Nanobody mutations against a CopY family transcriptional regulator

Target, a CopY family transcriptional regulator from Streptomycetaceae: MADTDNERRPSGELEASVLAALWAAGAPQTAAQIRTSIPQPLARTTVATLLARLYEKGAIDRSPAGRGFAYHPVEDAHGLTARRMHRELDQDADRGLVLARFVEGLNSQDEAELRRLLEDDTL

Starting nanobody, numbered sequentially along the chain: QVQLVETGGGLVQAGGSLRLSCAASGRTSGILDMAWFRQAPGTEREFVALIEGDGITLYADSVKGRFVISRDNDKNMAYLQMNSLKSEDTAIYYCGADDGSQDDDLPLRGLFNYWGQGTQVTVSS

Predicted complex (target, then binder):
């Protein structure tokens, strides 16, 4: 465990970690699920505080789940769909084969658009 | 089983400072985290600052850089040093304590199972 000096308060990094965990999950998560998925051993009150702050900022949204809430990032529908696709790719051990089969299934319009996007060096 | 008593509130001019104290008594060995919340008339109680037993702190954006939370675990005390006070800081300030007994999935306010009576802070211009 790193030195826990009180003057070293990386709250912005902690909020980023919570948000990253929500993005990686690709589905609504409870506070307990978020707490177990982040690398730092944060207190449950700290996780709840970070979630409350992100919610108040409009960066995440929530819905009832049990006695509390499940949270998800605020994003447009296209961004949410793209992340779900990325999660499906990440779940397969052979990413290259999945990509090959996905490309084989594209219609001609989507294939052309994907080719255009990949040839655009926008990284 | 735990009682919390806030002190240090009062009337102060804008730009001034106050130091709030929260004394815990009773079965204090189970206290994990302590926090300050505040409530202005016509609003819900809002988070101000949190301190974990190991000294990690978090602040609301509205007070960051102006307020400093601290604790003395040997004396079962938490403190809130409030500097550069503004009229919007006027509120009743409540101390909360968490002993780990509440459901992990409750929202922040629900995790704190002990509360003090509150102390009034009034900032005049």
């Amino acid at each position: 465990m790193a030195d826990t000096d009180n003057e070293r308060r990386p709250s912005g990094e902690l909020e980023a970690s919570v948000l990253a965990a929500l993005w990686a999950a690709g589905a609504p998560q409870t506070a307990a699920q978020i707490r177990t998925s982040i690398p730092q051993p944060l207190a449950r009150t700290t996780v709840a505080t970070l979630l409350a702050r992100l919610y108040e900022k409009g960066a995440i949204d929530r819905s009832p789940a049990g006695r509390g809430f499940a949270y998800h990032p605020v994003e447009d529908a296209h961004g949410l769909t793209a992340r779900r696709m990325h999660r499906e790719l990440d779940q397969d051990a052979d990413r290259g084969l999945v990509l090959a089969r996905f490309v084989e299934g594209l219609n001609s319009q989507d294939e052309a658009e994907l080719r255009r996007l990949l040839e655009d060096d926008t990284l | 089983q735990v009682q919390l008593v806030e002190t240090g509130g009062g009337l102060v001019q804008a730009g001034g400072s106050l130091r709030l104290s929260c004394a815990a008594s009773g079965r204090t060995s189970g206290i994990l985290d302590m926090a300050w919340f505040r409530q202005a008339p016509g609003t819900e109680r809002e988070f101000v600052a949190l301190i974990e037993g190991d000294g990690i702190t978090l602040y609301a954006d509205s007070v960051k850089g102006r307020f400093v939370i601290s604790r003395d675990n040997d004396k079962n005390m938490a403190y809130l040093q409030m500097n550069s006070l503004k009229s919007e800081d006027t509120a009743i300030y409540y101390c909360g304590a968490d002993d780990g007994s509440q459901d992990d999935d409750l929202p922040l306010r629900g995790l704190f199972n002990y509360w003090g009576q509150g102390t009034q802070v009034t900032v005049s211009s």

Every structure and every effect on binding described here was predicted by computation, not measured.

Trial 1. L50M/D105A lowered predicted affinity, and the starting design remained the current lead. The binder's Leu50, in CDR2, had packed against target Thr45 and Thr46. Its Asp105, in CDR3, had touched target Thr30 and hydrogen-bonded to the backbone of Ala32. Alanine has no side-chain group to make that bond, but the variant could not be placed reliably on the target, and neither mutation could be singled out.

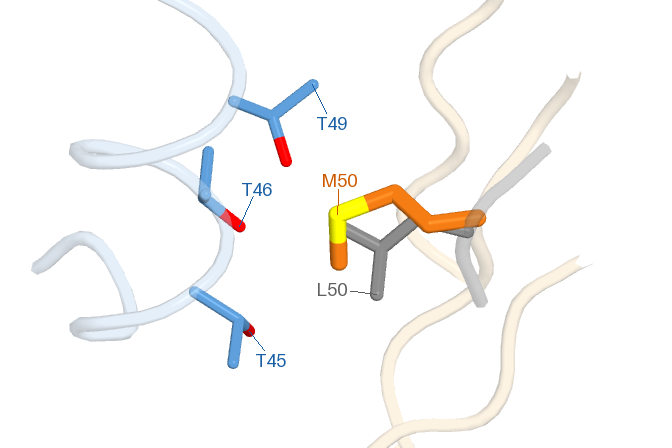
L50M beside target Thr45, Thr46 and Thr49, with the old side chain gray, the new one orange and the target's residues blue. Only one of the repeated predictions is pictured each time, with dashes for its possible hydrogen bonds; the description keeps to bonds found in a majority of the models.

Trial 2. With L106F/L108T, predicted affinity fell sharply, and the pair was dropped. In CDR3, Leu106 had rested on target Arg67, and Leu108 had covered Thr45, Ala48 and Thr49 on a target helix. No dependable model of the complex emerged. Threonine may have been too short to span that patch, or phenylalanine too bulky beside the arginine.

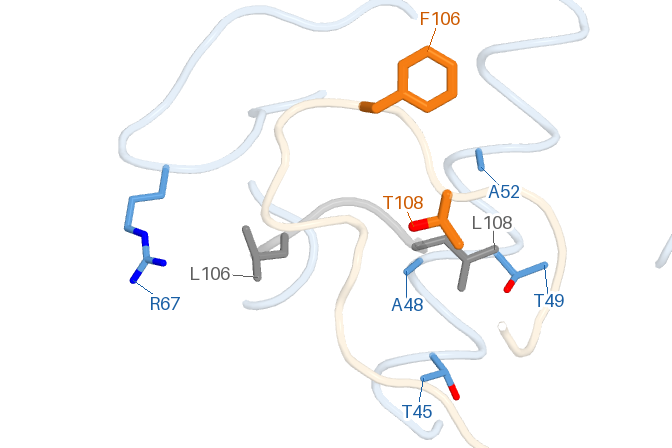
L106F/L108T with target Thr45, Ala48, Thr49, Ala52 and Arg67.

Trial 3. Predicted affinity was far lower for T57Q/D98W, which was set aside. The binder's Thr57, in CDR2, had only grazed target Asn6 and Arg9, whereas Asp98, in CDR3, had formed a salt bridge with target Arg44 and packed against Thr45. The new binding arrangement was uncertain. Crowding by the large tryptophan ring was a plausible cause, although the glutamine could have contributed.

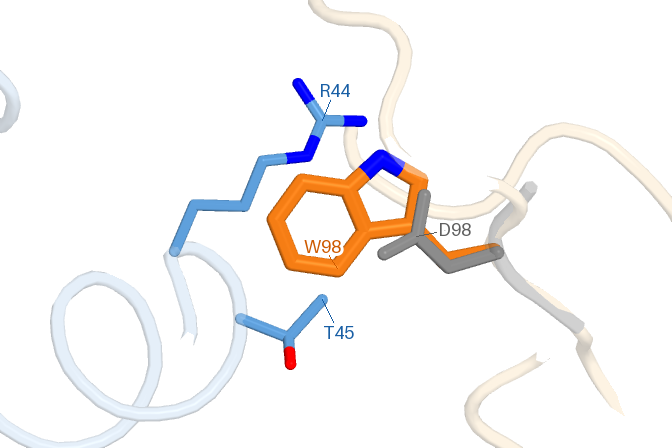
D98W overlaid on the earlier design's pose, near target Arg44 and Thr45.

Trial 4. L50I left predicted affinity about the same and was not adopted. The binder's isoleucine still packed against target Thr45 but lost the leucine's contact with Thr46. A branched hydrophobic side chain of equal size apparently served as well.

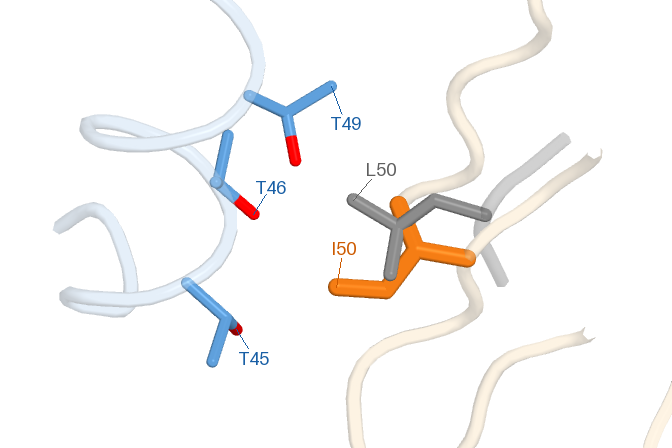
L50I with target Thr45, Thr46 and Thr49.

Trial 5. For T57V/L111Y, predicted affinity was essentially unchanged, so the current lead stayed in place. The binder's Val57 made no lasting contact where threonine had made only marginal ones. In CDR3, Tyr111 kept the leucine's packing against target Arg44 and Thr45 and also reached Ala48. There seemed to be room for an aromatic ring, though the extra contact brought the pair no evident gain.

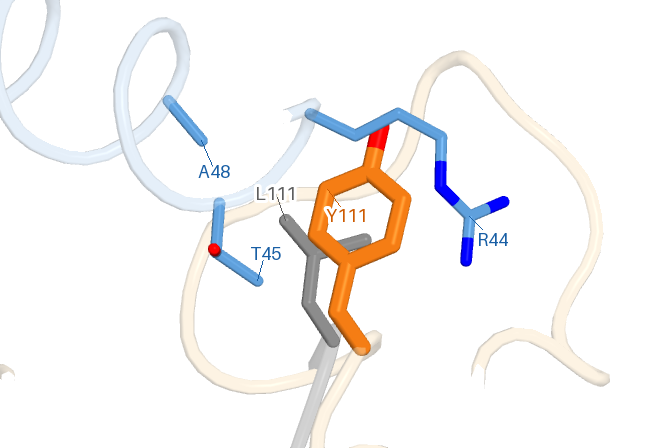
L111Y with target Arg44, Thr45 and Ala48.

Trial 6. D54G/R109E raised predicted affinity and became the current lead. Neither binder position, 54 in CDR2 or 109 in CDR3, touched the target consistently before or after, so contacts did not explain the gain. Glycine may have eased a turn in CDR2, or replacing a positive charge with a negative one may have suited the arginine-rich target surface.

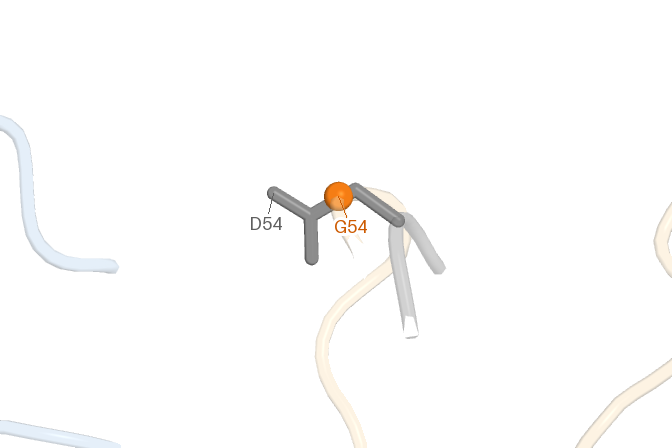
D54G, with no target residue near enough to be drawn.

Trial 7. L108G/F112D brought a large fall in predicted affinity and was discarded. The binder's Leu108 had lain across target Thr45, Ala48 and Thr49, and Phe112, also in CDR3, had packed against Thr45. The variant had no well-defined position on the target. Losing both hydrophobic side chains probably stripped away much of the cover around Thr45, and glycine may also have loosened the loop.

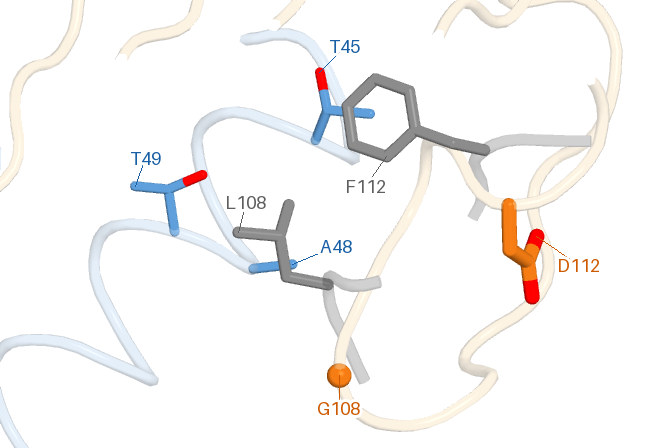
L108G/F112D overlaid on the earlier design's pose, near target Thr45, Ala48 and Thr49.

Trial 8. Predicted affinity held steady with D98N/L106P, and neither mutation was kept. The binder's Asn98 still packed against target Thr45 but could not form the salt bridge to Arg44, while Pro106 only brushed Arg44 and Arg67. Nearby, binder Asp104 traded its salt bridge with Arg44 for a backbone-mediated hydrogen bond, and gained packing and a salt bridge with Arg67. Binder Asp105 lost contact with target Thr30. This rearrangement may have offset the losses, and it suggested that the missing charge alone did not account for trial 3.

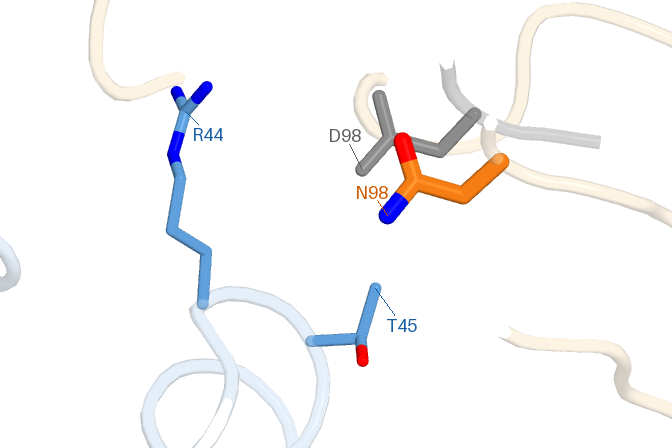
D98N with target Arg44 and Thr45.

Trial 9. With D33E, predicted affinity was lower, and aspartate was retained. In CDR1, Asp33 had hydrogen-bonded to target Thr45; glutamate packed against Ala43 and Thr45 without that bond. The binder's Leu50 also shifted from target Thr46 to Thr49. Since the charge was unchanged, the extra methylene probably carried the carboxylate out of position for the threonine.

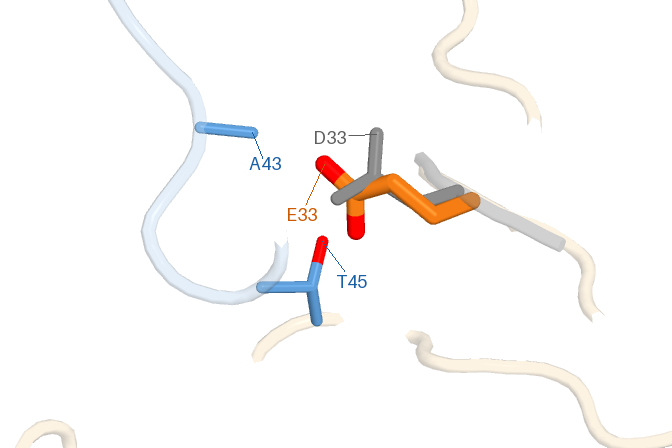
D33E with target Ala43 and Thr45.

Trial 10. D105S/P107G lowered predicted affinity and was not carried forward. The binder's Asp105 had contacted target Thr30 and the Ala32 backbone, and Pro107, further along CDR3, had packed against Phe69 on a target strand. The modelled placement of the variant was unreliable. Glycine would remove both proline's rigidity and its fit against an aromatic ring, but the serine might have shared in the loss.

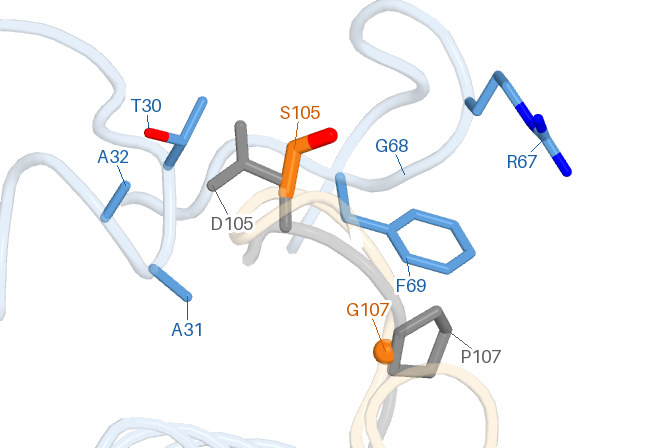
D105S/P107G with target Thr30, Ala32, Phe69 and their neighbors.

Trial 11. Predicted affinity fell steeply for G100D/L111D, leaving the current lead as it was. In CDR3, Gly100 had skimmed target Arg44, and Leu111 had packed against Arg44 and Thr45. No trustworthy pose was found. Although acids might seem to suit an arginine, the tolerance of leucine and tyrosine at 111 suggested a need for packing surface that aspartate lacks. The effect of Asp100 could not be separated out.

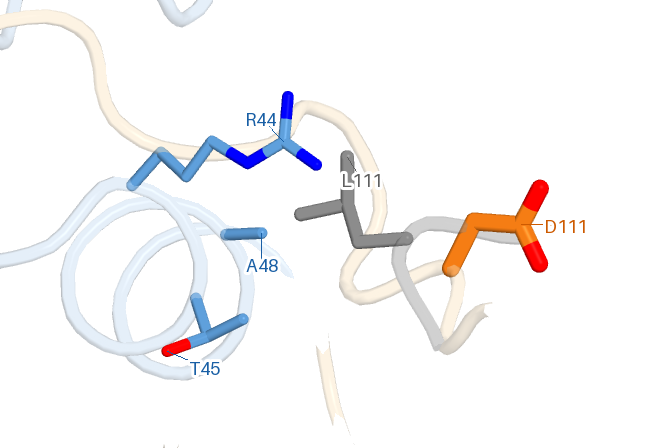
L111D overlaid on the earlier design's pose, near target Arg44, Thr45 and Ala48.

Trial 12. With Q102T/D104E, predicted affinity rose, and both CDR3 mutations entered the current lead. The binder's Thr102 kept the backbone-mediated hydrogen bond that glutamine had made to target Arg44 and added a side-chain bond to it. Asp104 had formed a salt bridge with Arg44; the longer Glu104 paired with target Arg35 instead and packed against Ala32, Arg35 and Arg44. Engaging another arginine while still holding Arg44 probably helped, though the credit belonged to the pair.

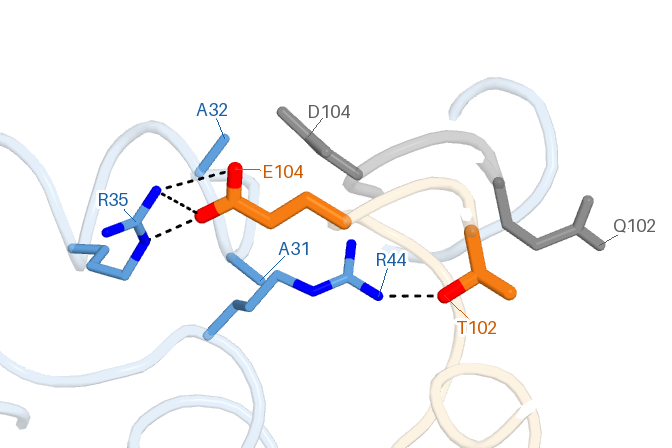
Q102T/D104E with target Ala31, Ala32, Arg35 and Arg44.

Trial 13. L108Q made little difference to predicted affinity, and leucine stayed. The binder's glutamine lost contact with target Thr45, kept Ala48 and Thr49, reached Ala52 and hydrogen-bonded to Thr49. Position 108 thus accepted a polar residue. Given the pairs containing threonine or glycine there, reach may have mattered more than strict hydrophobicity.

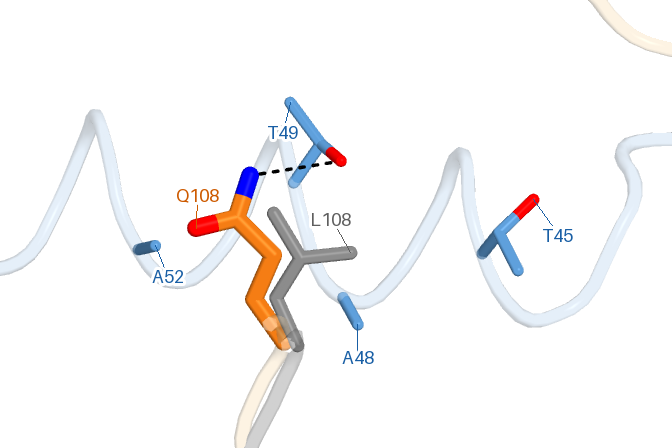
L108Q with target Thr45, Ala48, Thr49 and Ala52.

Trial 14. Predicted affinity was comparable for G100F/D105T, which did not replace the current lead. The binder's Phe100 packed against target Arg44, which glycine had scarcely reached. Thr105 kept the contact with target Thr30 and exchanged the Ala32 hydrogen bond for one to the Gly68 backbone, while its own backbone bonded to that of Phe69. A negative charge at 105 appeared dispensable in this pairing, perhaps because other hydrogen bonds took over.

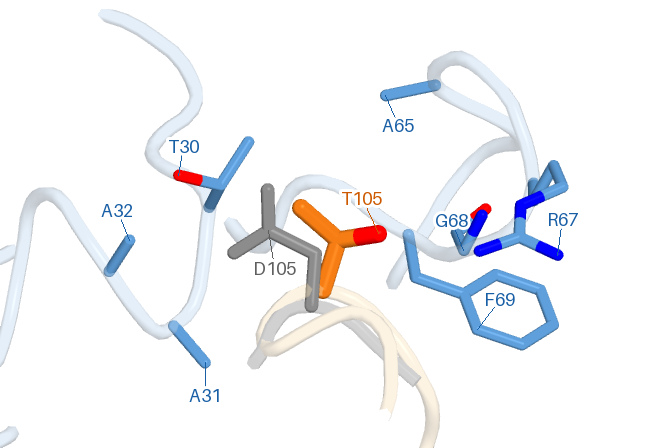
D105T with target Thr30, Ala32, Gly68, Phe69 and their neighbors.

Trial 15. E52D gave higher predicted affinity and was taken into the current lead. In CDR2, aspartate preserved glutamate's packing against target Ala43 and its hydrogen bond to Thr46, but lost a bond to the Ala43 backbone. The binder's Ile56 newly packed against target Leu14. The shorter acid may have let CDR2 settle closer, with the added hydrophobic contact outweighing the lost bond.

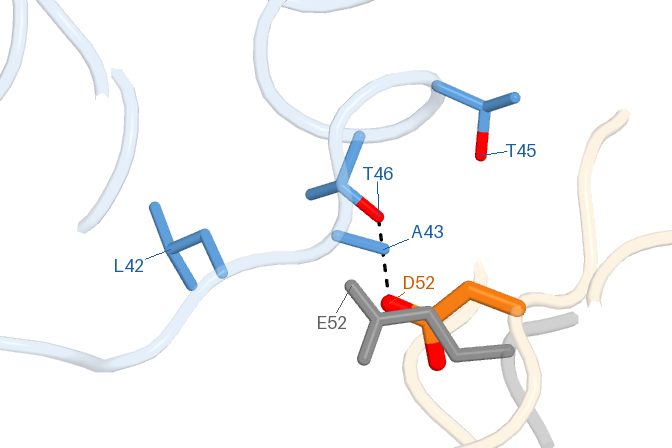
E52D with target Leu42, Ala43, Thr45 and Thr46.

Trial 16. Under L106V/P107F, predicted affinity fell, and the pair was rejected. The binder's Val106 only grazed target Arg67 and Gly68, where leucine had packed against Arg67, while Phe107 kept proline's contact with target Phe69. Weak contact at 106 had been tolerated in trial 8, so losing proline's constraint on the loop was a plausible but unproven cause.

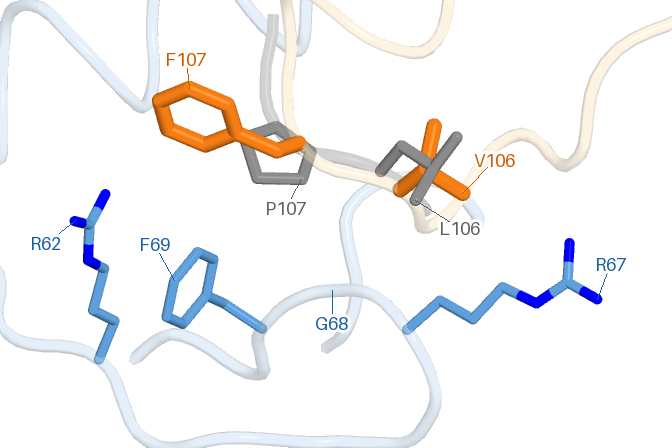
L106V/P107F with target Arg62, Arg67, Gly68 and Phe69.

The best design overall came from trial 15 and carried E52D/D54G/Q102T/D104E/R109E. Its predicted affinity was far higher than that of the starting nanobody, and its interface was modelled with moderate confidence.

Final nanobody: QVQLVETGGGLVQAGGSLRLSCAASGRTSGILDMAWFRQAPGTEREFVALIDGGGITLYADSVKGRFVISRDNDKNMAYLQMNSLKSEDTAIYYCGADDGSTDEDLPLEGLFNYWGQGTQVTVSS

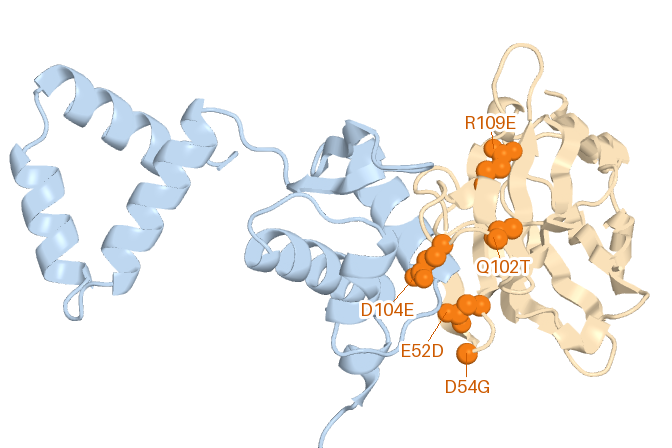
The whole final complex, with the target pale blue, the binder pale orange and the side chains that differ from the start as orange spheres.

The predictions favored a binder that surrounded the target helix running from Arg44 through Thr49 with hydrophobic packing and short, well-placed acids. Binder Asp33 hydrogen-bonded to target Thr45 and Asp52 to Thr46, and aspartate beat glutamate at both positions when changed alone. Binder Leu50, Leu108, Leu111 and Phe112 packed around Thr45, with isoleucine tolerated at 50, glutamine at 108 and, within a pair, tyrosine at 111. Binder Phe47 and Leu58 extended the cover along the helix, and Ile56 reached target Leu14, though these three were never varied.

Around the target's arginines, the predictions favored Thr102 together with Glu104, hydrogen-bonding to Arg44 and reaching Arg35. Binder Asp98 also paired with Arg44, although the similarly sized asparagine was tolerated alongside Pro106. At the edge of the site, the favored designs kept a hydrogen-bonding aspartate or threonine at 105 and proline at 107 against target Phe69. Gly54 and Glu109 were favored jointly, without direct contact.

The predictions argued against lengthening the acids at 33 and 52. Less certainly, because these mutations came in pairs, they also disfavored tryptophan at 98, very short side chains at 108, aspartate in place of the hydrophobic residues at 111 and 112, and loss of the proline at 107.